# Antibody mutations against a YdhG-like protein

Target, a YdhG-like domain-containing protein from Bacteroidota (residues unprefixed): MSKSTDSNSIAIDKYLESLPEQQRIALEKLRQTIKEIVPEAQEVISYQMPAYKYHGMLVGFAAFKNHCSFFPWNSKTVEQFKEELKDFSLSKGTIRFTPEKPIPEALLKKIIEARMNDNLSKSKNS

Starting antibody Fv (heavy chain H:, light chain L:, each numbered sequentially): VH: QVHLQQSGAELLRPGTSVKMSCKASGYTFTDYVIGWTKQRPGHGLEWIGDIIIEDGIINYNEKFKGKATLTADKSSSTAYMQFSSLTSEDSAIYYCARKPFYVDDDDEYIYWGQGTSVTVSS VL: DIILTQDELSNPVTSGESVSISCRSSKSLDDPMGLTELNWFLQRPGQSPQLLIYLVSNRASGVSDRFSGSGSGTDFTLEISRVKAEDVGVYYCQQTTQTPPTFGGGTKLEIK

The two are predicted to dock like this:
């Protein structure tokens, strides 16, 4: 494993360690879920947020003062799942949640798999 | 039509500060990133920083940390950059640019403002 | 920081000719799980920069098919066919693959 890959994972460790306990626990679980779904994804820091590359930018997450955000990085993906996400606060490419009301793991899997397919489709055509 | 209108030229004294503006129109301001770039004659182009408008997250070039302050006002669709402790090396043209944020922003097209000329007289 | 080096064109270009502009990166811009984010901009005299090419080879909306980009690793090229008077200006490559984003020093195109 290269030192640069380890560097990014260490930076994400430090990001998570800096958070209030409830957010840290919720985002550590989200990080683990992403790694289980896409073990080949590269962990990076992007826009000072934990993020994942898989044939391009895949997903990311961040903590804010009063909520957490999950970034599918694709506006059409949020649109696609808006019925299943009706109880969450949304913006164009952001799903907001809290430690008390996380995004269900089955839904996360569907969203992440949709993003993987989008990236593979674009990589093949470029 | 996407348009970025920057504030007018500034003539300033060393040691002062300046706050320049970049007013966006023709698109949803909160959906994109505004980036700032410095151009000095003979020195090319230098990235200063980006602000993610929706979330207020700011990434600075290390060279400009403590020097530049990026802010935005969602209600007026305006991004701002403030430079402090001005010196003659800060004399430049400063551009704002709208940058895609999401991977399905298919254009990958960057729209630039017309630039703000800053002159710091000794 | 990634340094992008652009060579100068040795002479003004004759209208109607083709020209190649090079951009060399101090580190490979290949990204196994990402995309190669190498862009090209034109700055015409007295104007702000204009995006021509993104992700090595994709033309921005409204950009003439006379412009094409190519390359990988550390070596990238912008090709301009049938050069016109409106193509005069300074061409900059830019990488955004790694932070901080950096620009090349620019290549000035003049027509004789």
């Amino acid at each position: 494993m290269s030192k640069s890959t380890d560097s990014n994972s260490i930076a994400i460790d430090k990001y998570l360690e800096s958070l209030p306990e409830q957010q840290r626990i919720a985002l550590e679980k989200l990080r683990q879920t992403i790694k289980e779904i896409v073990p080949e994804a590269q962990e990076v820091i992007s826009y000072q947020m934990p993020a994942y590359k898989y044939h391009g930018m895949l997903v990311g997450f961040a903590a804010f003062k009063n909520h957490c955000s999950f970034f599918p990085w694709n506006s059409k993906t949020v649109e696609q799942f808006k019925e299943e996400l009706k109880d969450f606060s949304l913006s164009k490419g952001t799903i907001r949640f809290t430690p008390e009301k996380p995004i269900p793991e089955a839904l996360l899997k569907k969203i992440i798999e949709a993003r993987m397919n989008d990236n593979l489709s674009k990589s093949k055509n470029s | 039509q996407v348009h970025l209108q920057q504030s007018g030229a500034e003539l300033l004294r060393p040691g002062t500060s300046v706050k320049m503006s970049c007013k966006a129109s023709g698109y949803t301001f909160t959906d994109y990133v505004i980036g700032w770039t410095k151009q000095r004659p003979g020195h090319g182009l230098e990235w200063i920083g980006d602000i993610i408008i929706e979330d207020g997250i700011i990434n600075y070039n290390e060279k400009f940390k403590g020097k530049a302050t990026l802010t935005a006002d969602k209600s007026s669709s305006t991004a701002y950059m403030q430079f402090s402790s001005l010196t003659s090396e800060d004399s430049a043209i400063y551009y704002c640019a709208r940058k895609p944020f999401y991977v399905d922003d298919d254009d990958e097209y960057i729209y630039w403002g017309q630039g703000t000329s800053v002159t710091v007289s000794s | 920081d990634i340094i992008l080096t652009q060579d100068e064109l040795s002479n003004p270009v004759t209208s109607g000719e083709s020209v190649s502009i090079s951009c060399r990166s101090s580190k490979s811009l290949d990204d196994p799980m990402g995309l190669t984010e190498l862009n090209w901009f034109l700055q015409r005299p007295g104007q702000s920069p204009q995006l021509l090419i993104y992700l090595v080879s994709n033309r921005a909306s409204g950009v003439s098919d006379r412009f094409s980009g190519s390359g990988s690793g550390t070596d990238f090229t912008l090709e301009i066919s049938r050069v016109k008077a409106e193509d005069v200006g300074v061409y900059y490559c830019q990488q955004t693959t790694q932070t901080p984003p950096t620009f090349g020093g620019g290549t000035k195109l003049e027509i004789k």

All structures and binding outcomes here are computed predictions, not assay results.

## 1. L:L35→F

L:L35→F, in CDR-L1, is predicted to bind worse than the starting design. Leucine rests against the target's G56, whereas phenylalanine meets H67, S89 and R96 in a different binding pose. The ring may be too bulky for the original arrangement.

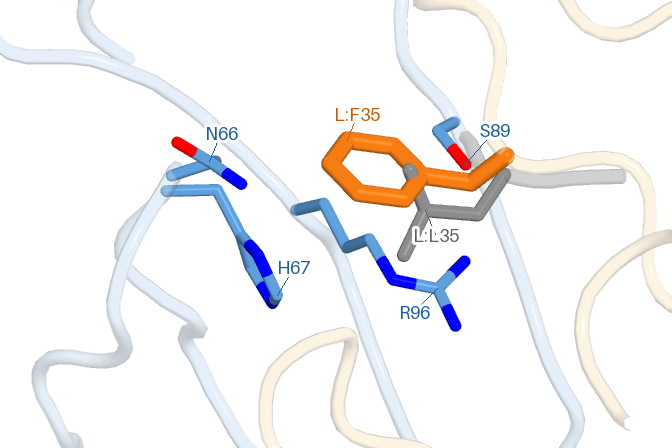
L:L35→F near N66, H67, S89 and R96, with the old binder laid onto the new pose (old side chain gray, new orange, target residues blue). Each close-up shows one of several predicted models, with close polar atoms joined by dashes; only those that persist from model to model count as bonds in the text.

## 2. L:G34→R

L:G34→R is computed to be strongly unfavorable. This CDR-L1 glycine only grazes K53, H55 and G56, and with arginine the complex cannot be modelled reliably. A long, positive side chain may crowd the loop and repel K53.

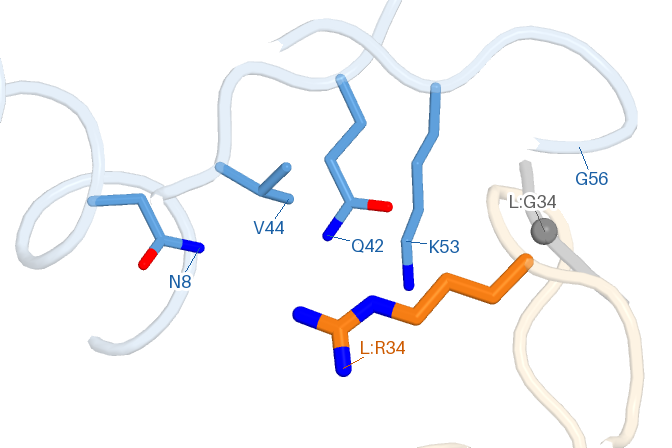
L:G34→R laid onto the earlier pose, near N8, Q42, V44, K53 and G56.

## 3. L:G34→Y

With L:G34→Y, the antibody is predicted to bind much worse, and its placement is again uncertain. Tyrosine is neutral, so charge alone cannot explain both results. The loop probably needs glycine's small size or backbone freedom where the neighboring L:M33 makes backbone hydrogen bonds with Y54, H55 and G56.

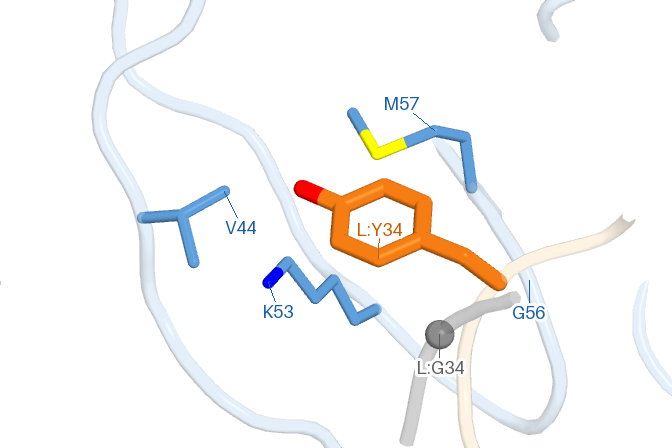
L:G34→Y near V44, K53, G56 and M57.

## 4. H:I57→M

H:I57→M, in CDR-H2, leaves predicted binding about the same. Methionine keeps isoleucine's contacts with M49 and F64 and also reaches Y47 and A62. Elsewhere, H:D55 gains F71 and H:Y102 gains S75, while H:V103 loses N74. This nonpolar patch seems to accept either hydrophobic side chain, and isoleucine stays.

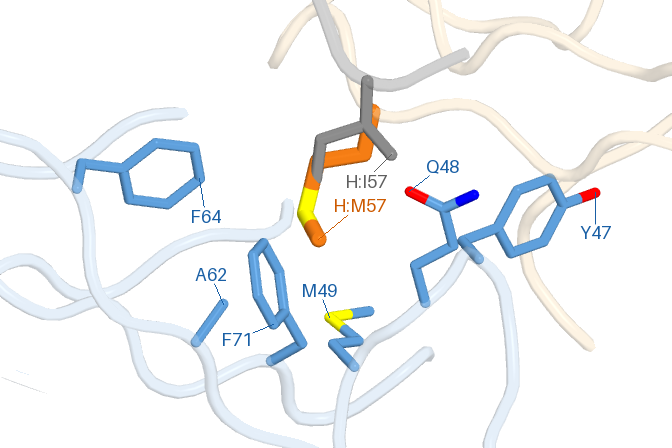
H:I57→M near Y47, Q48, M49, A62, F64 and F71.

## 5. H:D31→L

H:D31→L, in CDR-H1, is computed to be highly unfavorable. Aspartate lies against K92, but with leucine the antibody binds in another pose, where this residue merely brushes Y47. A negative charge near the lysine may help orient the antibody, although no salt bridge is modelled between them.

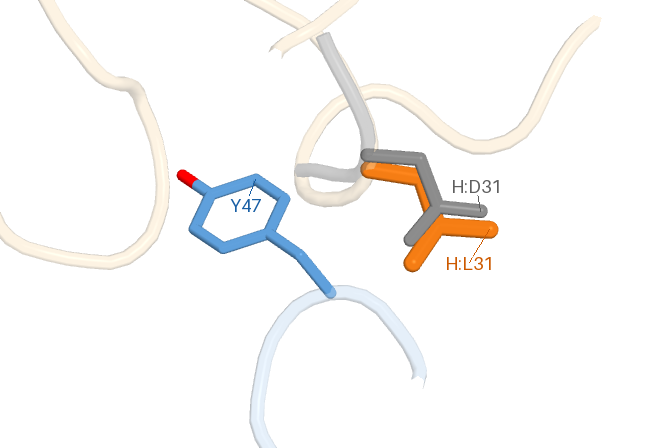
H:D31→L near Y47, with the old binder laid onto the new pose.

## 6. H:D31→N

The subtler H:D31→N is also predicted to bind much worse, and no dependable pose emerges. Asparagine keeps aspartate's size and polarity but lacks its charge. Together with the leucine result, this suggests that the charge is what matters beside K92.

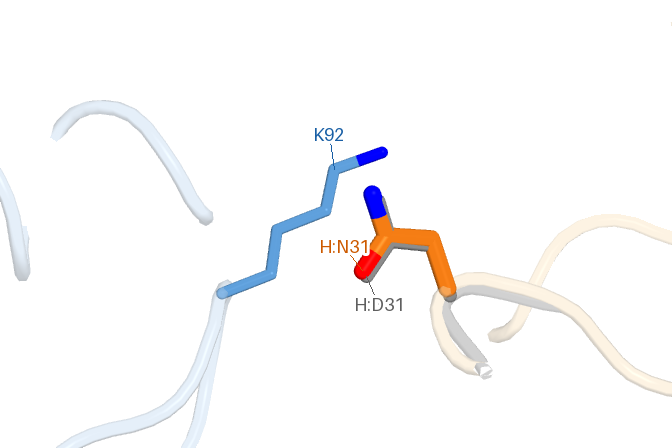
H:D31→N laid onto the earlier pose, near K92.

## 7. H:F101→S

For H:F101→S, in CDR-H3, the computed effect is large and unfavorable. Phenylalanine nestles against Y47 and W73, and its backbone hydrogen-bonds to W73. With serine, the antibody has no well-defined position on the target, plausibly because a small polar group cannot cover these aromatic rings.

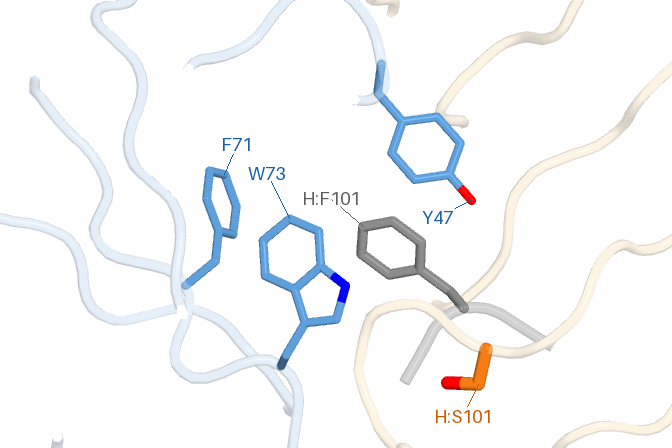
H:F101→S near Y47, F71 and W73.

## 8. H:F101→I

H:F101→I is likewise predicted to bind far worse, leaving the docking uncertain. Isoleucine is hydrophobic, but shorter than phenylalanine and branched near the backbone. Y47 and W73 therefore seem to call for the reach and flat face of a ring.

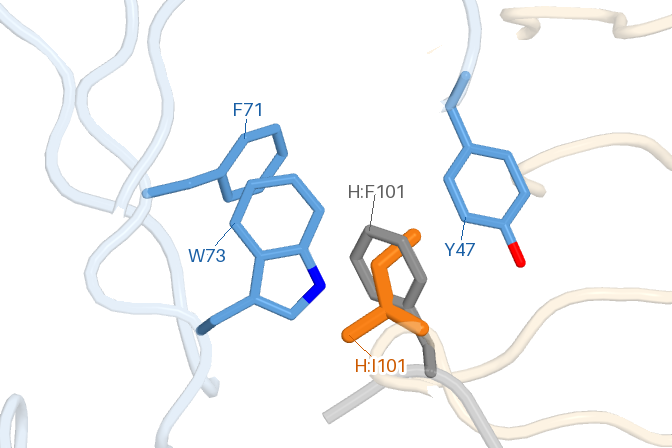
H:F101→I laid onto the earlier pose, near Y47, F71 and W73.

## 9. L:L35→E

L:L35→E is predicted to bind better and becomes the working design. Leucine's contact with G56 goes, and glutamate holds no consistent contact of its own. The gains are in the heavy chain: H:E54 hydrogen-bonds to S91, H:Y102 hydrogen-bonds to T94, and H:V103 touches M57, while H:F101 loses its backbone bond to W73. Unlike the bulky phenylalanine, flexible glutamate may let the interface settle, but its own contacts do not explain the improvement.

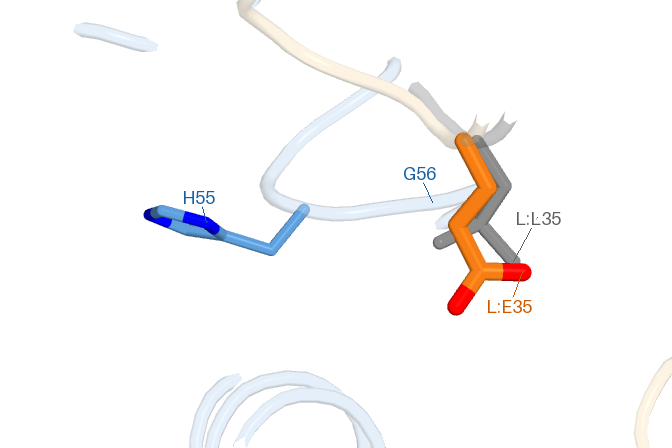
L:L35→E near H55 and G56.

## 10. H:Y102→F

Against the new working design, H:Y102→F is computed to be unfavorable. This CDR-H3 tyrosine lies along W73, K92 and G93 and hydrogen-bonds to T94. Phenylalanine retains only W73 and G93. H:D50 gains Y47, but the H:E54 bond to S91 and the H:V103 contact with M57 disappear. The hydroxyl probably secures the ring against the S91–T94 loop.

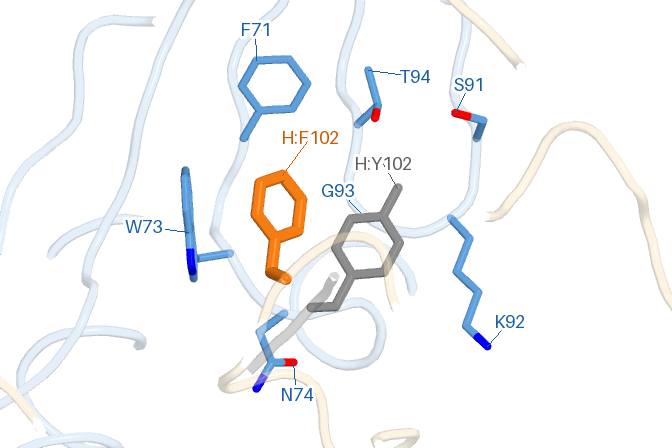
H:Y102→F near F71, W73, N74, S91, K92, G93 and T94.

## 11. H:Y102→M

The H:Y102→M design is predicted to bind worse. Methionine preserves the contacts with W73, K92 and G93 but not the hydrogen bond to T94, and H:I58 loses its backbone bond to Q48. Both replacements give up the T94 bond, which suggests that nonpolar contact alone is insufficient here.

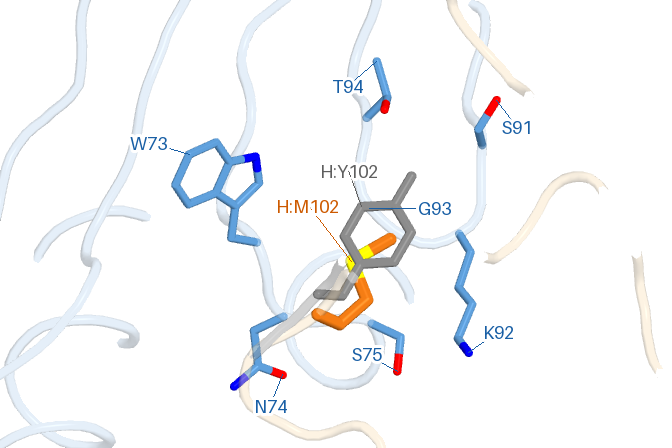
H:Y102→M near W73, N74, S75, S91, K92, G93 and T94.

## 12. H:D55→L

H:D55→L, in CDR-H2, is computed to be favorable and joins L:L35→E in the working design. Aspartate touches F64 alone, whereas leucine spans M49, F64 and F71, a hydrophobic patch on the target's strands. Covering it without burying a charge likely outweighs the loss of the H:V103 contact with M57.

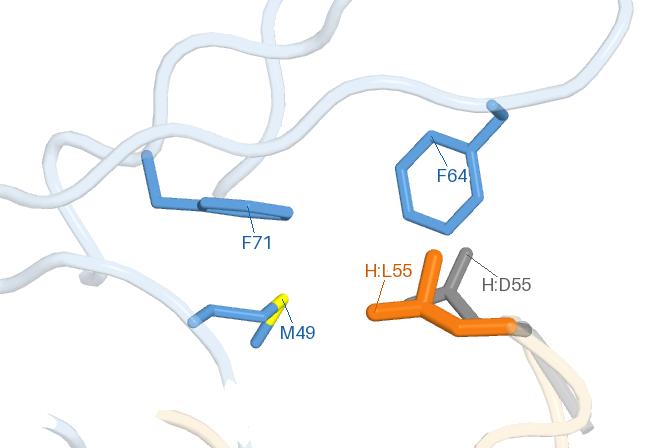
H:D55→L near M49, F64 and F71.

## 13. L:G34→T

With L:G34→T, the antibody is predicted to bind worse than the working design. Threonine skims K53 and G56 just as glycine does, but its neighbors suffer: L:D31 loses its salt bridge to K53, and L:M33 its backbone bond to Y54. Even a modest side chain appears to disturb CDR-L1, consistent with the arginine and tyrosine results.

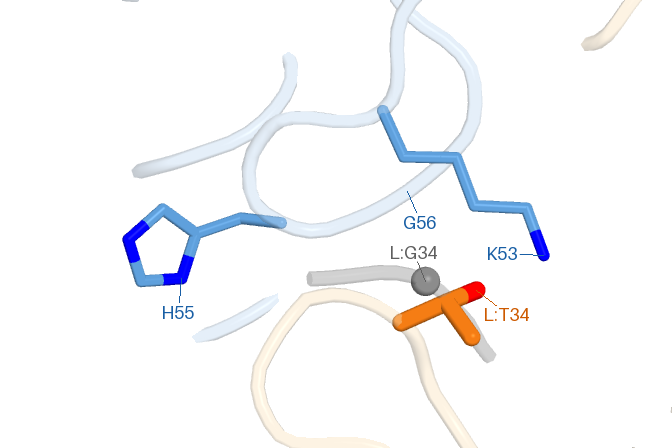
L:G34→T near K53, H55 and G56.

## 14. H:I52→V

H:I52→V, in CDR-H2, is predicted to bind better, so the working design takes it on. Both residues contact Y47. With valine, H:V33 also meets Y47, H:I57 reaches Q48, and H:D105 switches its salt bridge from K92 to K122. Removing a methyl group may let the neighboring residues close in around Y47.

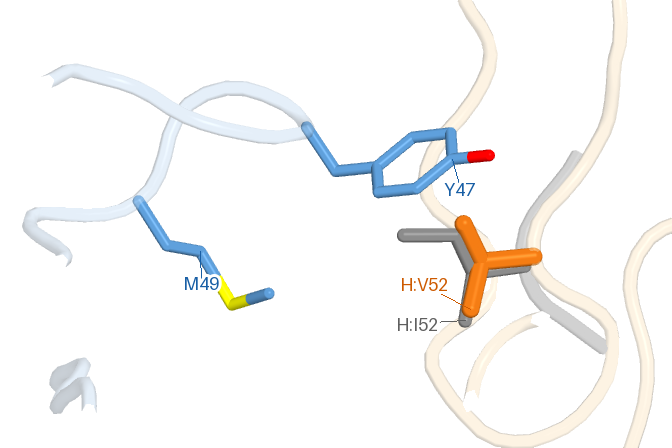
H:I52→V near Y47 and M49.

## 15. H:L55→S

H:L55→S is computed to be unfavorable relative to the working design. Serine keeps F64 but gives up M49 and F71. H:I57 gains F64, H:N59 gains Y47 and H:F101 gains F71, while the salt bridges from H:D105 to K122 and H:D107 to K92 break. Neutral serine, like aspartate, trails leucine, so nonpolar coverage probably matters beyond simply removing the charge.

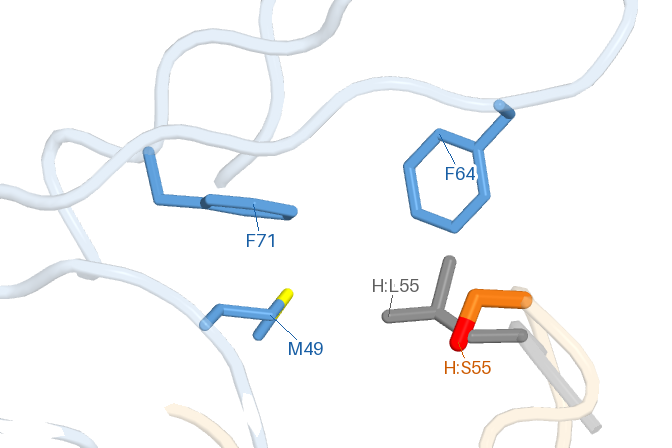
H:L55→S near M49, F64 and F71.

## 16. H:F101→I

Applied to the current working design, H:F101→I is again predicted to bind far worse. Phenylalanine now spans Y47, M49 and W73, and isoleucine reaches only W73. H:N59 gains a contact with Q48, but the H:Y102 bond to T94 and the H:D105 salt bridge to K122 are lost. The ring appears to brace the rest of CDR-H3, a role the improvements elsewhere do not replace.

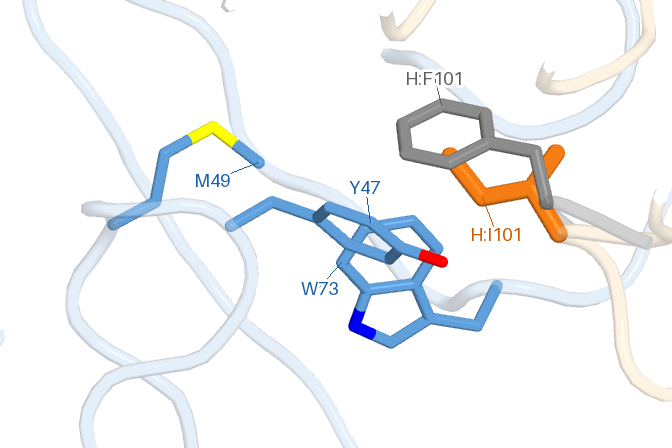
H:F101→I near Y47, M49 and W73.

## What the target wants from a binder

The best design is design 14, carrying L:L35→E + H:D55→L + H:I52→V. It is predicted to bind far better than the start, with a confidently modelled interface.

Its sequence: VH: QVHLQQSGAELLRPGTSVKMSCKASGYTFTDYVIGWTKQRPGHGLEWIGDIVIELGIINYNEKFKGKATLTADKSSSTAYMQFSSLTSEDSAIYYCARKPFYVDDDDEYIYWGQGTSVTVSS VL: DIILTQDELSNPVTSGESVSISCRSSKSLDDPMGETELNWFLQRPGQSPQLLIYLVSNRASGVSDRFSGSGSGTDFTLEISRVKAEDVGVYYCQQTTQTPPTFGGGTKLEIK

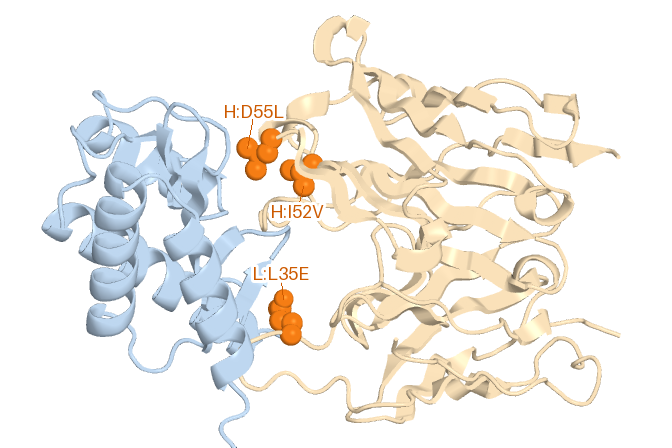
The whole final complex, with the target pale blue, the binder pale orange and side chains that differ from the start as orange spheres.

The predictions favor a hydrophobic center supplied by CDR-H2 and CDR-H3. They call for phenylalanine at H:101 against Y47, M49 and W73, leucine at H:55 over M49, F64 and F71, and a compact valine at H:52 beside Y47. H:57 accepts isoleucine or methionine. H:102 does best as tyrosine, whose ring lies against W73 and whose hydroxyl can reach T94.

Around this center, the modelled interface pairs acids with the target's basic residues. Aspartate at H:31, beside K92, is strongly preferred to the neutral replacements tried. H:E54 pairs with R96, H:D105 with K122, H:D107 with K92 and L:D31 with K53, although these positions are untested. So are H:V103 and L:M33, which bond backbone to backbone with W73 and with H55 and G56, respectively.

In CDR-L1, the predictions favor glycine at L:34 and glutamate at L:35, which touches G56 in the final model. They weigh against adding a side chain at L:34, putting phenylalanine at L:35, neutralizing H:D31, placing small polar residues at H:55, or removing the H:F101 ring or the H:Y102 hydroxyl.